The target is an Rrf2 family transcriptional regulator from Dictyobacter arantiisoli.

Target sequence: MPEQEDMMSIETSMGSGWFAVAVQALVVLARTEGNCSSSMIACSLKAHAVFLRRVMAQLVRSDIVEVREGRDGGYRLSRAAECITLADVYKAVHGVGALDLSPYEAHSDCTFTCRISAVMHAISNEVDEQVQITLTQHTIAQIVAKAL

Starting minibinder: SSSKINEIEKTFELKDIDAKIAEEIIEDLALVLLEYFGGLKISGPNILTSKSGRTITITYDGNKITVTISGDFDDDMLESIFKEFDEVLKEYAQ

A model of the two together, with the target as the first chain:
Amino acid sequence: MPEQEDMMSIETSMGSGWFAVAVQALVVLARTEGNCSSSMIACSLKAHAVFLRRVMAQLVRSDIVEVREGRDGGYRLSRAAECITLADVYKAVHGVGALDLSPYEAHSDCTFTCRISAVMHAISNEVDEQVQITLTQHTIAQIVAKAL
Amino acid sequence: SSSKINEIEKTFELKDIDAKIAEEIIEDLALVLLEYFGGLKISGPNILTSKSGRTITITYDGNKITVTISGDFDDDMLESIFKEFDEVLKEYAQ
Repeated sequence: MPEQEDMMSIETSMGSGWFAVAVQALVVLARTEGNCSSSMIACSLKAHAVFLRRVMAQLVRSDIVEVREGRDGGYRLSRAAECITLADVYKAVHGVGALDLSPYEAHSDCTFTCRISAVMHAISNEVDEQVQITLTQHTIAQIVAKAL
Repeated sequence: SSSKINEIEKTFELKDIDAKIAEEIIEDLALVLLEYFGGLKISGPNILTSKSGRTITITYDGNKITVTISGDFDDDMLESIFKEFDEVLKEYAQ
């Protein structure tokens, strides 16, 4: 089903690729009058359609993008581009933190290894907080304006 | 008329696909449908409904995926959906 935990496979493949495609898709939507199909967006970004749909699904789940039903349907921004921050986008498509801590997830019952994992997760949270602070300062509208 | 009830069933044969891969395929097929039917709600394990009353059922029985679409659809929309379904399935071929 569309809302199964397996849709969150984004968590295991997250990184700059998902965030970059999400921002680019939102820029396309911000510059387009009306609704855009996944084919139009994928063509403009030269992205694989299956991957784009997975990215768009997370943006829809996060209420950044909405879908209009019907023949003239497709994707559009759910709110004005100046009301969508890069932090909103990051939260929507970046399921894991900026640091890859997957090696620490396979630790044993060793007390020392568990303590290292806890320390690294605390540091990762600090990094993620700074990323959020920075990204909140930038909107999709600002990206569009700077790219003109 | 009842002879024009829009209920279309399409079956996709899957060879030696385990349940996890079948779930991924079903999710990607549902994402195709999301583009066409924005207010989709989950009404059951494999049942999606739109605000306009369309019902879509995607089931997997171990060797095939069956998609049933009920409601008021035109043929051009269904053709586009099934073409995109074929594209998704090509990503999982072999």

All structures here are computer models, and every effect on binding is predicted from them, not measured.

Q: What does tyrosine in place of Glu91, in the binder's second helix, do to the starting design?

A: It comes out far ahead in the prediction. The glutamate only grazes the target's Val50, whereas the tyrosine rests against both Val50 and His48, probably because a broad ring can cover more of their surface. This design becomes the incumbent, the best so far, on which further mutations are made.

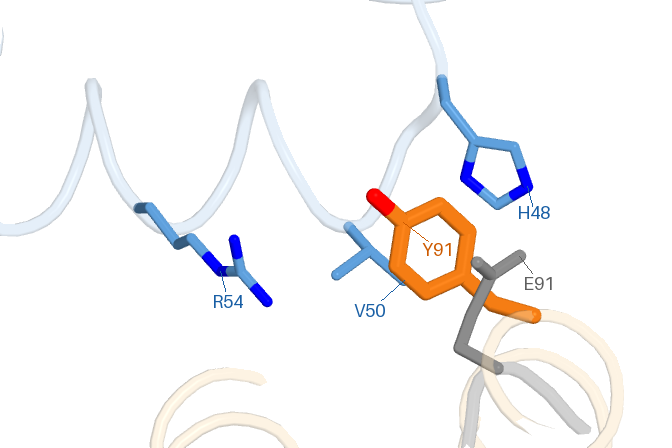
Tyrosine in place of Glu91 near the target's His48, Val50 and Arg54, with the old side chain gray, the new one orange and target residues blue. Here and below, any dashes link polar atoms that lie close in one sampled model; the description keeps to bonds found in a majority of the models.

Q: How does threonine in place of Glu84, in the same helix, fare?

A: The prediction puts it far behind the incumbent. Glu84 forms a salt bridge with the target's Arg53, which the short, neutral threonine hardly reaches. That charge pair appears important, and the glutamate stays.

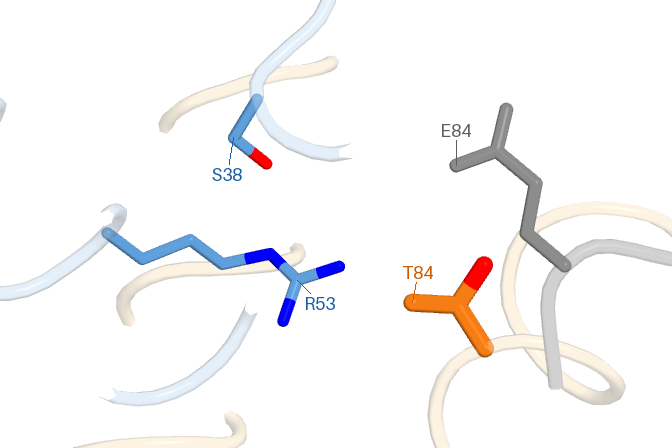
Threonine in place of Glu84, with the target's Ser38 and Arg53.

Q: What about glutamine in place of Asp76, also in the second helix?

A: This trial comes out level in the prediction. Asp76 pairs with Arg71 in a target loop, while glutamine makes no lasting contact. That salt bridge seems dispensable, and the incumbent is unchanged.

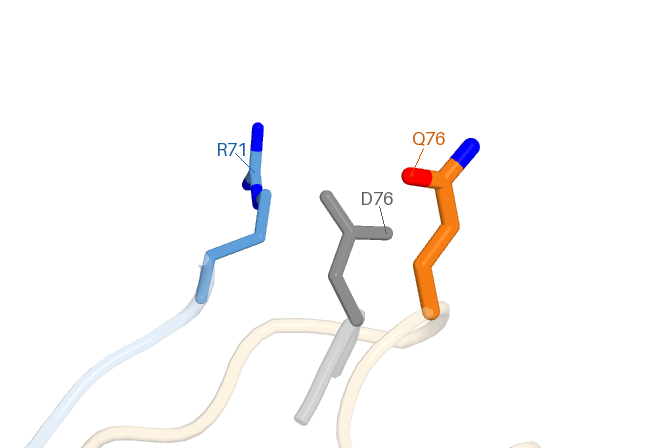
Glutamine in place of Asp76, beside the target's Arg71.

Q: What follows from proline in place of Arg54, in the binder's fourth strand?

A: It comes out behind in the prediction and is dropped. The binder's arginine makes a salt bridge with the target's Glu69, and proline offers no stable contact in return. Proline also lacks the backbone NH that strands use for pairing, so the cost could lie in the fold as well as the charge.

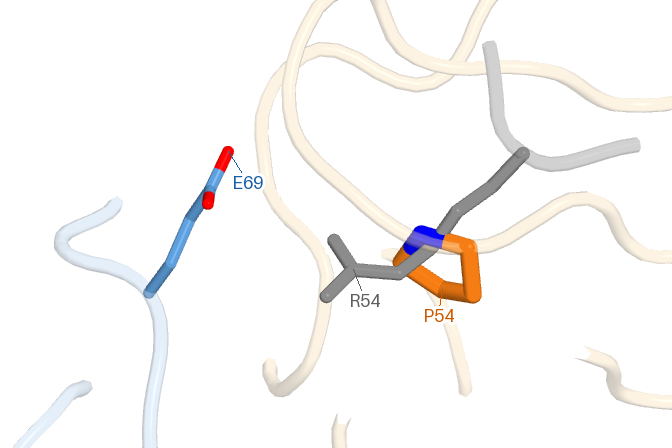
Proline in place of the binder's Arg54, near the target's Glu69.

Q: How does glutamine in place of Asp28, in the binder's first helix, compare?

A: The incumbent stays, as the variant falls behind in the prediction. Asp28 forms a salt bridge with the target's Arg54. Glutamine instead lies against the target's Val50 and hydrogen bonds to its backbone and to the target's Arg53, while the binder's Glu24 picks up a bridge to the target's Arg54. These new contacts apparently do not make up for the aspartate.

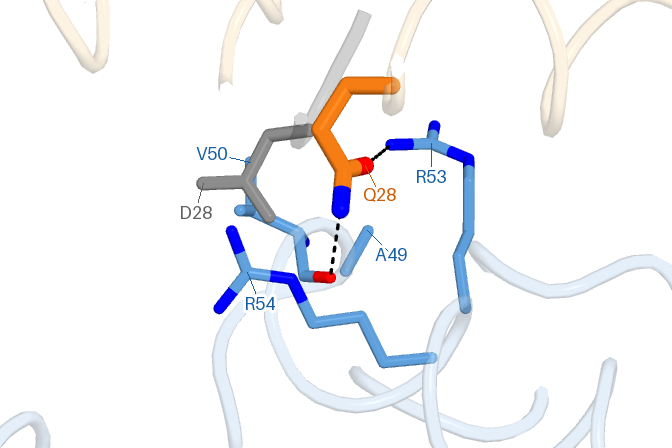
Glutamine in place of Asp28, among the target's Ala49, Val50, Arg53 and Arg54.

Q: What happens with phenylalanine in place of Tyr36, in the first helix?

A: The prediction is about even, so tyrosine remains. Either ring only brushes the target's Glu69 and Gly70, which suggests that the tyrosine's hydroxyl contributes little.

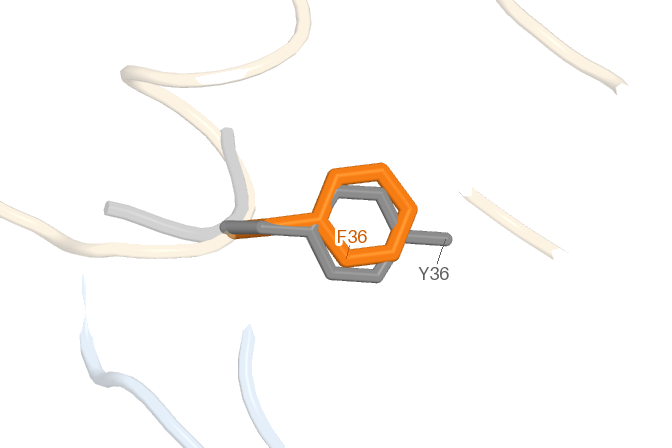
Phenylalanine in place of Tyr36, with no target residue near enough to draw.

Q: And arginine in place of Val32, a turn earlier in that helix?

A: This mutation comes out far behind in the prediction and is discarded. Val32 sits against the target's Arg53, but with arginine the binder cannot be placed reliably, so its new contacts are unknown. A long side chain may crowd this spot, and its positive charge could also repel that target arginine.

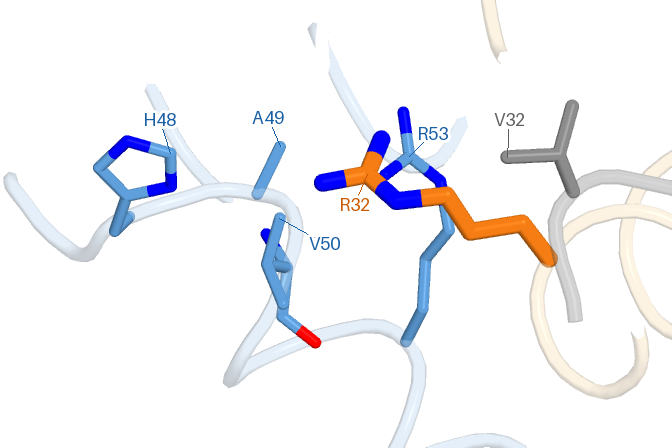
Arginine in place of Val32, overlaid on the earlier pose, near the target's His48, Ala49, Val50 and Arg53.

Q: Where does arginine in place of Glu84 leave the design?

A: Far behind in the prediction, so Glu84 is retained. The new arginine touches the target's Arg53, but sets positive charge beside positive charge where there was a salt bridge. Lost attraction and added repulsion probably outweigh a new backbone hydrogen bond between the binder's Glu35 and the target's Gly74.

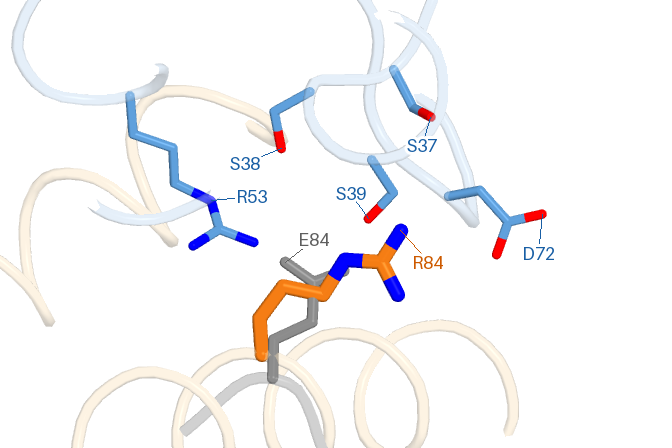
Arginine in place of Glu84, with the target's Ser37, Ser38, Ser39, Arg53 and Asp72.

Q: What does isoleucine in place of Glu84 do?

A: It too comes out far behind in the prediction, and the incumbent stands. The model finds no dependable arrangement for this complex. Isoleucine, threonine and arginine differ widely, but none can form a salt bridge with the target's Arg53, which is the likeliest shared explanation.

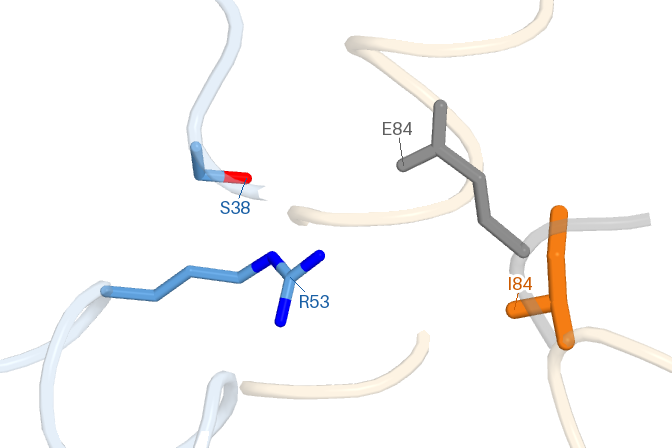
Isoleucine in place of Glu84, near the target's Ser38 and Arg53.

Q: How does aspartate in place of Glu87, a turn further along the second helix, fare?

A: It draws level in the prediction and is not adopted. In the incumbent, Glu87 also bridges to the target's Arg53. The shorter aspartate keeps the charge but holds no consistent contact, so this bridge seems less important than the one from the binder's Glu84.

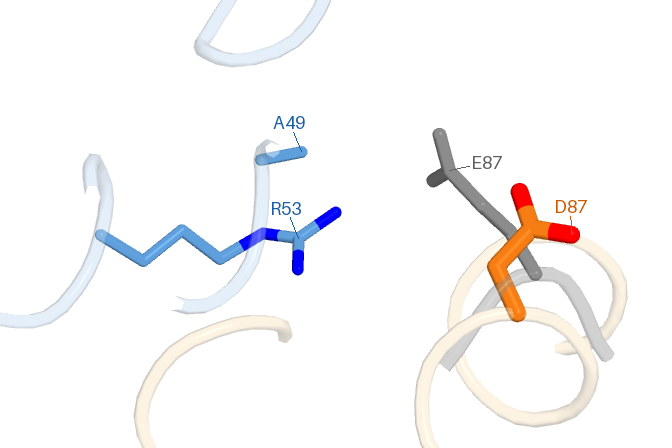
Aspartate in place of Glu87, with the target's Ala49 and Arg53.

Q: What comes of methionine in place of Val32?

A: The prediction leaves it far behind, and valine stays. Where valine nestles against the target's Arg53, methionine leaves the binder's placement uncertain. Since a neutral replacement fares poorly just as a charged one does, size or shape is a likelier common cause than charge.

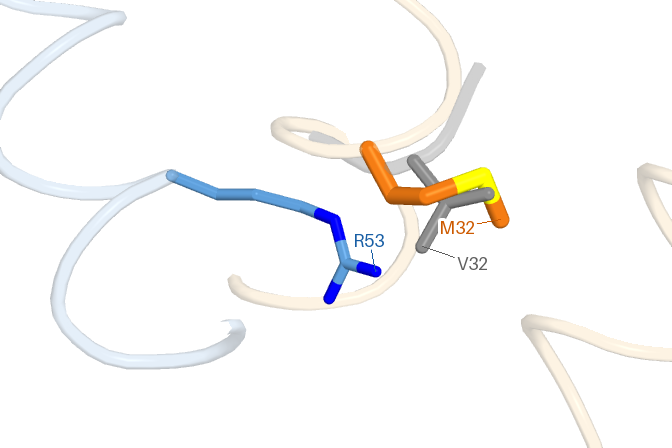
Methionine in place of Val32, overlaid on the earlier pose, beside the target's Arg53.

Q: What is the effect of tyrosine in place of Glu35, in the first helix?

A: The variant comes out far behind in the prediction and is set aside. Glu35 fits against the target's Ser37, Ser38 and Tyr75, hydrogen bonding to both the backbone and side chain of that Ser38. The tyrosine design has no trustworthy pose, perhaps because a bulky ring cannot reproduce the carboxylate's polar fit.

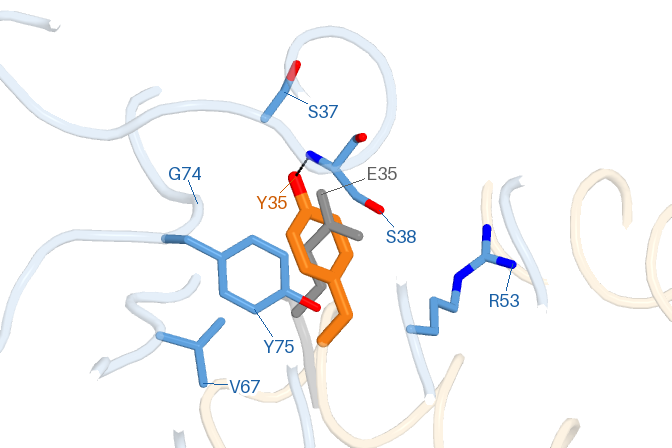
Tyrosine in place of Glu35, among the target's Ser37, Ser38, Arg53, Val67, Gly74 and Tyr75.

Q: What about tryptophan in place of Tyr91?

A: The two come out roughly even in the prediction, and tyrosine is kept. Both rings lie on the target's His48 and Val50, so either aromatic seems to serve. The bridge from the binder's Asp76 to the target's Arg71 disappears, again at no evident cost.

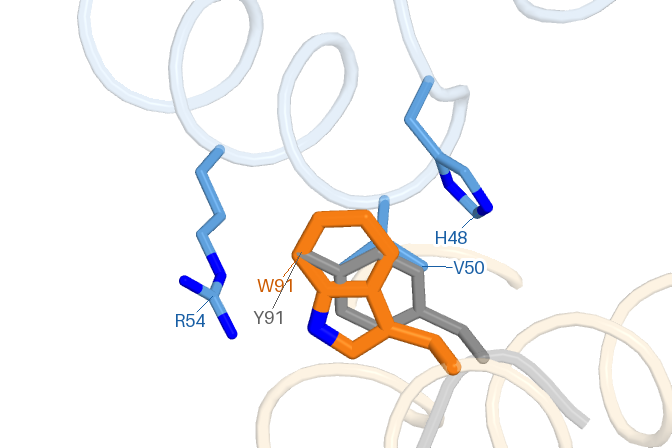
Tryptophan in place of Tyr91, with the target's His48, Val50 and Arg54.

Q: How does tyrosine in place of Glu87 compare?

A: It lands behind the incumbent in the prediction and goes no further. The salt bridge to the target's Arg53 gives way to a glancing touch on its His48, and the binder's Asp76 loses the target's Arg71. Earlier trials tolerated each loss separately, so the cause may be their combination, the ring's bulk, or the removal of a negative charge that aspartate preserves.

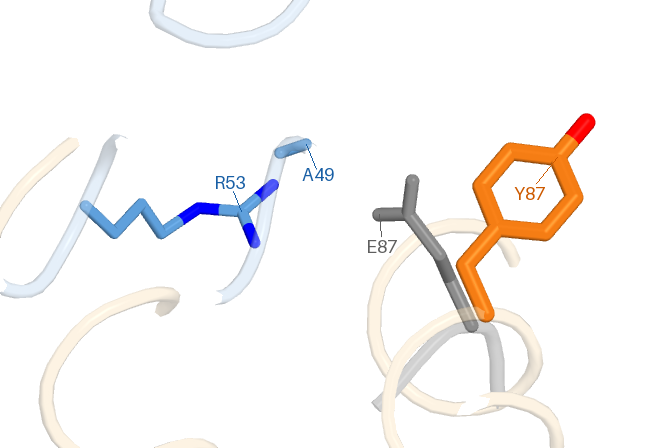
Tyrosine in place of Glu87, near the target's Ala49 and Arg53.

Q: What happens with methionine in place of Leu31, in the first helix?

A: This trial comes out far behind in the prediction, so leucine remains. Leu31 lies against the target's helical residues Arg53, Arg54 and Ala57, whereas the methionine design cannot be positioned with confidence. Both side chains are hydrophobic, suggesting that leucine's branched shape matters.

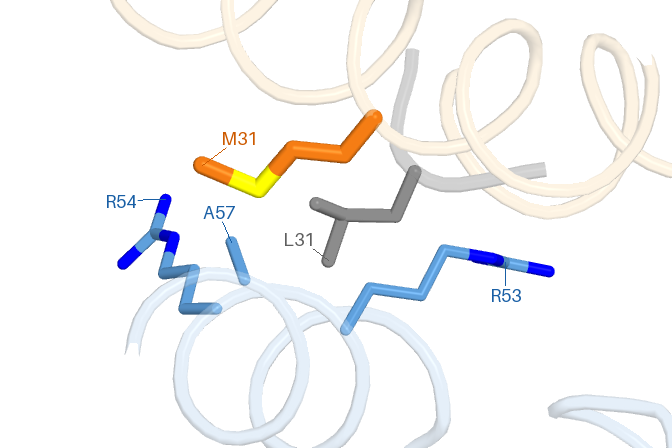
Methionine in place of Leu31, with the target's Arg53, Arg54 and Ala57.

Q: What does proline in place of Gly39, in a binder loop, do?

A: It comes out ahead in the prediction and becomes the incumbent. Glycine has no regular contact, while proline's ring settles on the target's Val60. The binder's Ser52 also gains a hydrogen bond to the target's Glu69, and the binder's Glu84 now presses against the target's Arg53. The added nonpolar contact and a stiffer loop may both help.

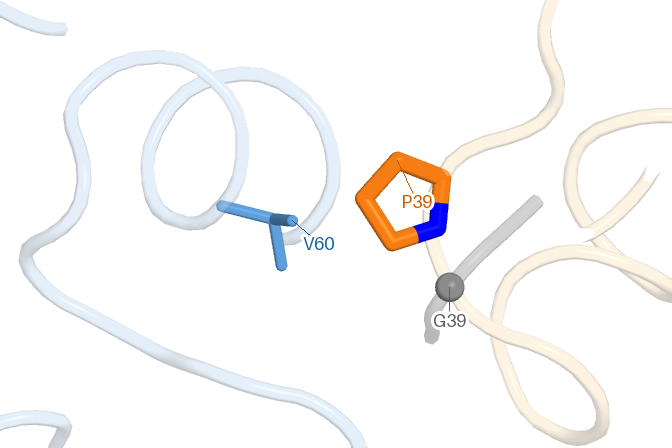
Proline in place of Gly39 near the target's Val60, with the old binder overlaid on the new pose.

The best design overall carries tyrosine in place of Glu91 and proline in place of Gly39. It comes out far ahead of the start in the prediction, with a confidently modelled interface.

Final sequence: SSSKINEIEKTFELKDIDAKIAEEIIEDLALVLLEYFGPLKISGPNILTSKSGRTITITYDGNKITVTISGDFDDDMLESIFKEFDEVLKYYAQ

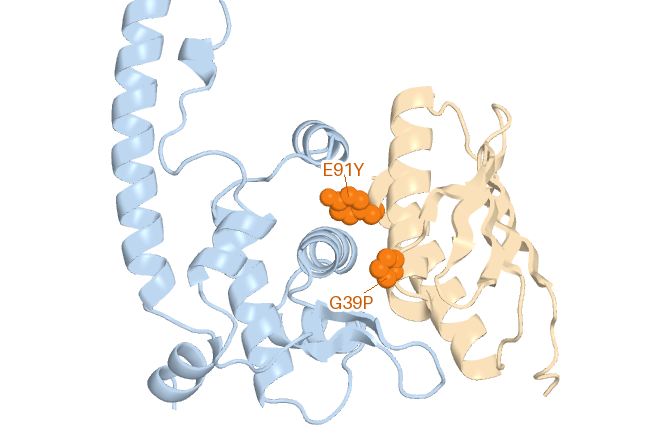
The whole final complex, with the target pale blue, the binder pale orange and the side chains that differ from the start as orange spheres.

For this target, the predictions favor acidic and closely fitting nonpolar side chains around its Arg53 and Arg54. On the binder, that means Glu84 and Asp28 for salt bridges, Leu31 and Val32 for packing, and glutamate or aspartate at 87. They also favor the binder's Glu35 hydrogen bonding to the target's Ser38, and the binder's Arg54 pairing with the target's Glu69. An aromatic ring at binder position 91 suits the target's His48 and Val50, and proline at binder position 39 suits its Val60. Binder positions 36 and 76 tolerate the conservative changes tried. The predictions argue against removing the binder's acids near those target arginines, bringing positive charge beside the target's Arg53, putting proline at binder position 54, or placing longer side chains at binder positions 31, 32 and 35.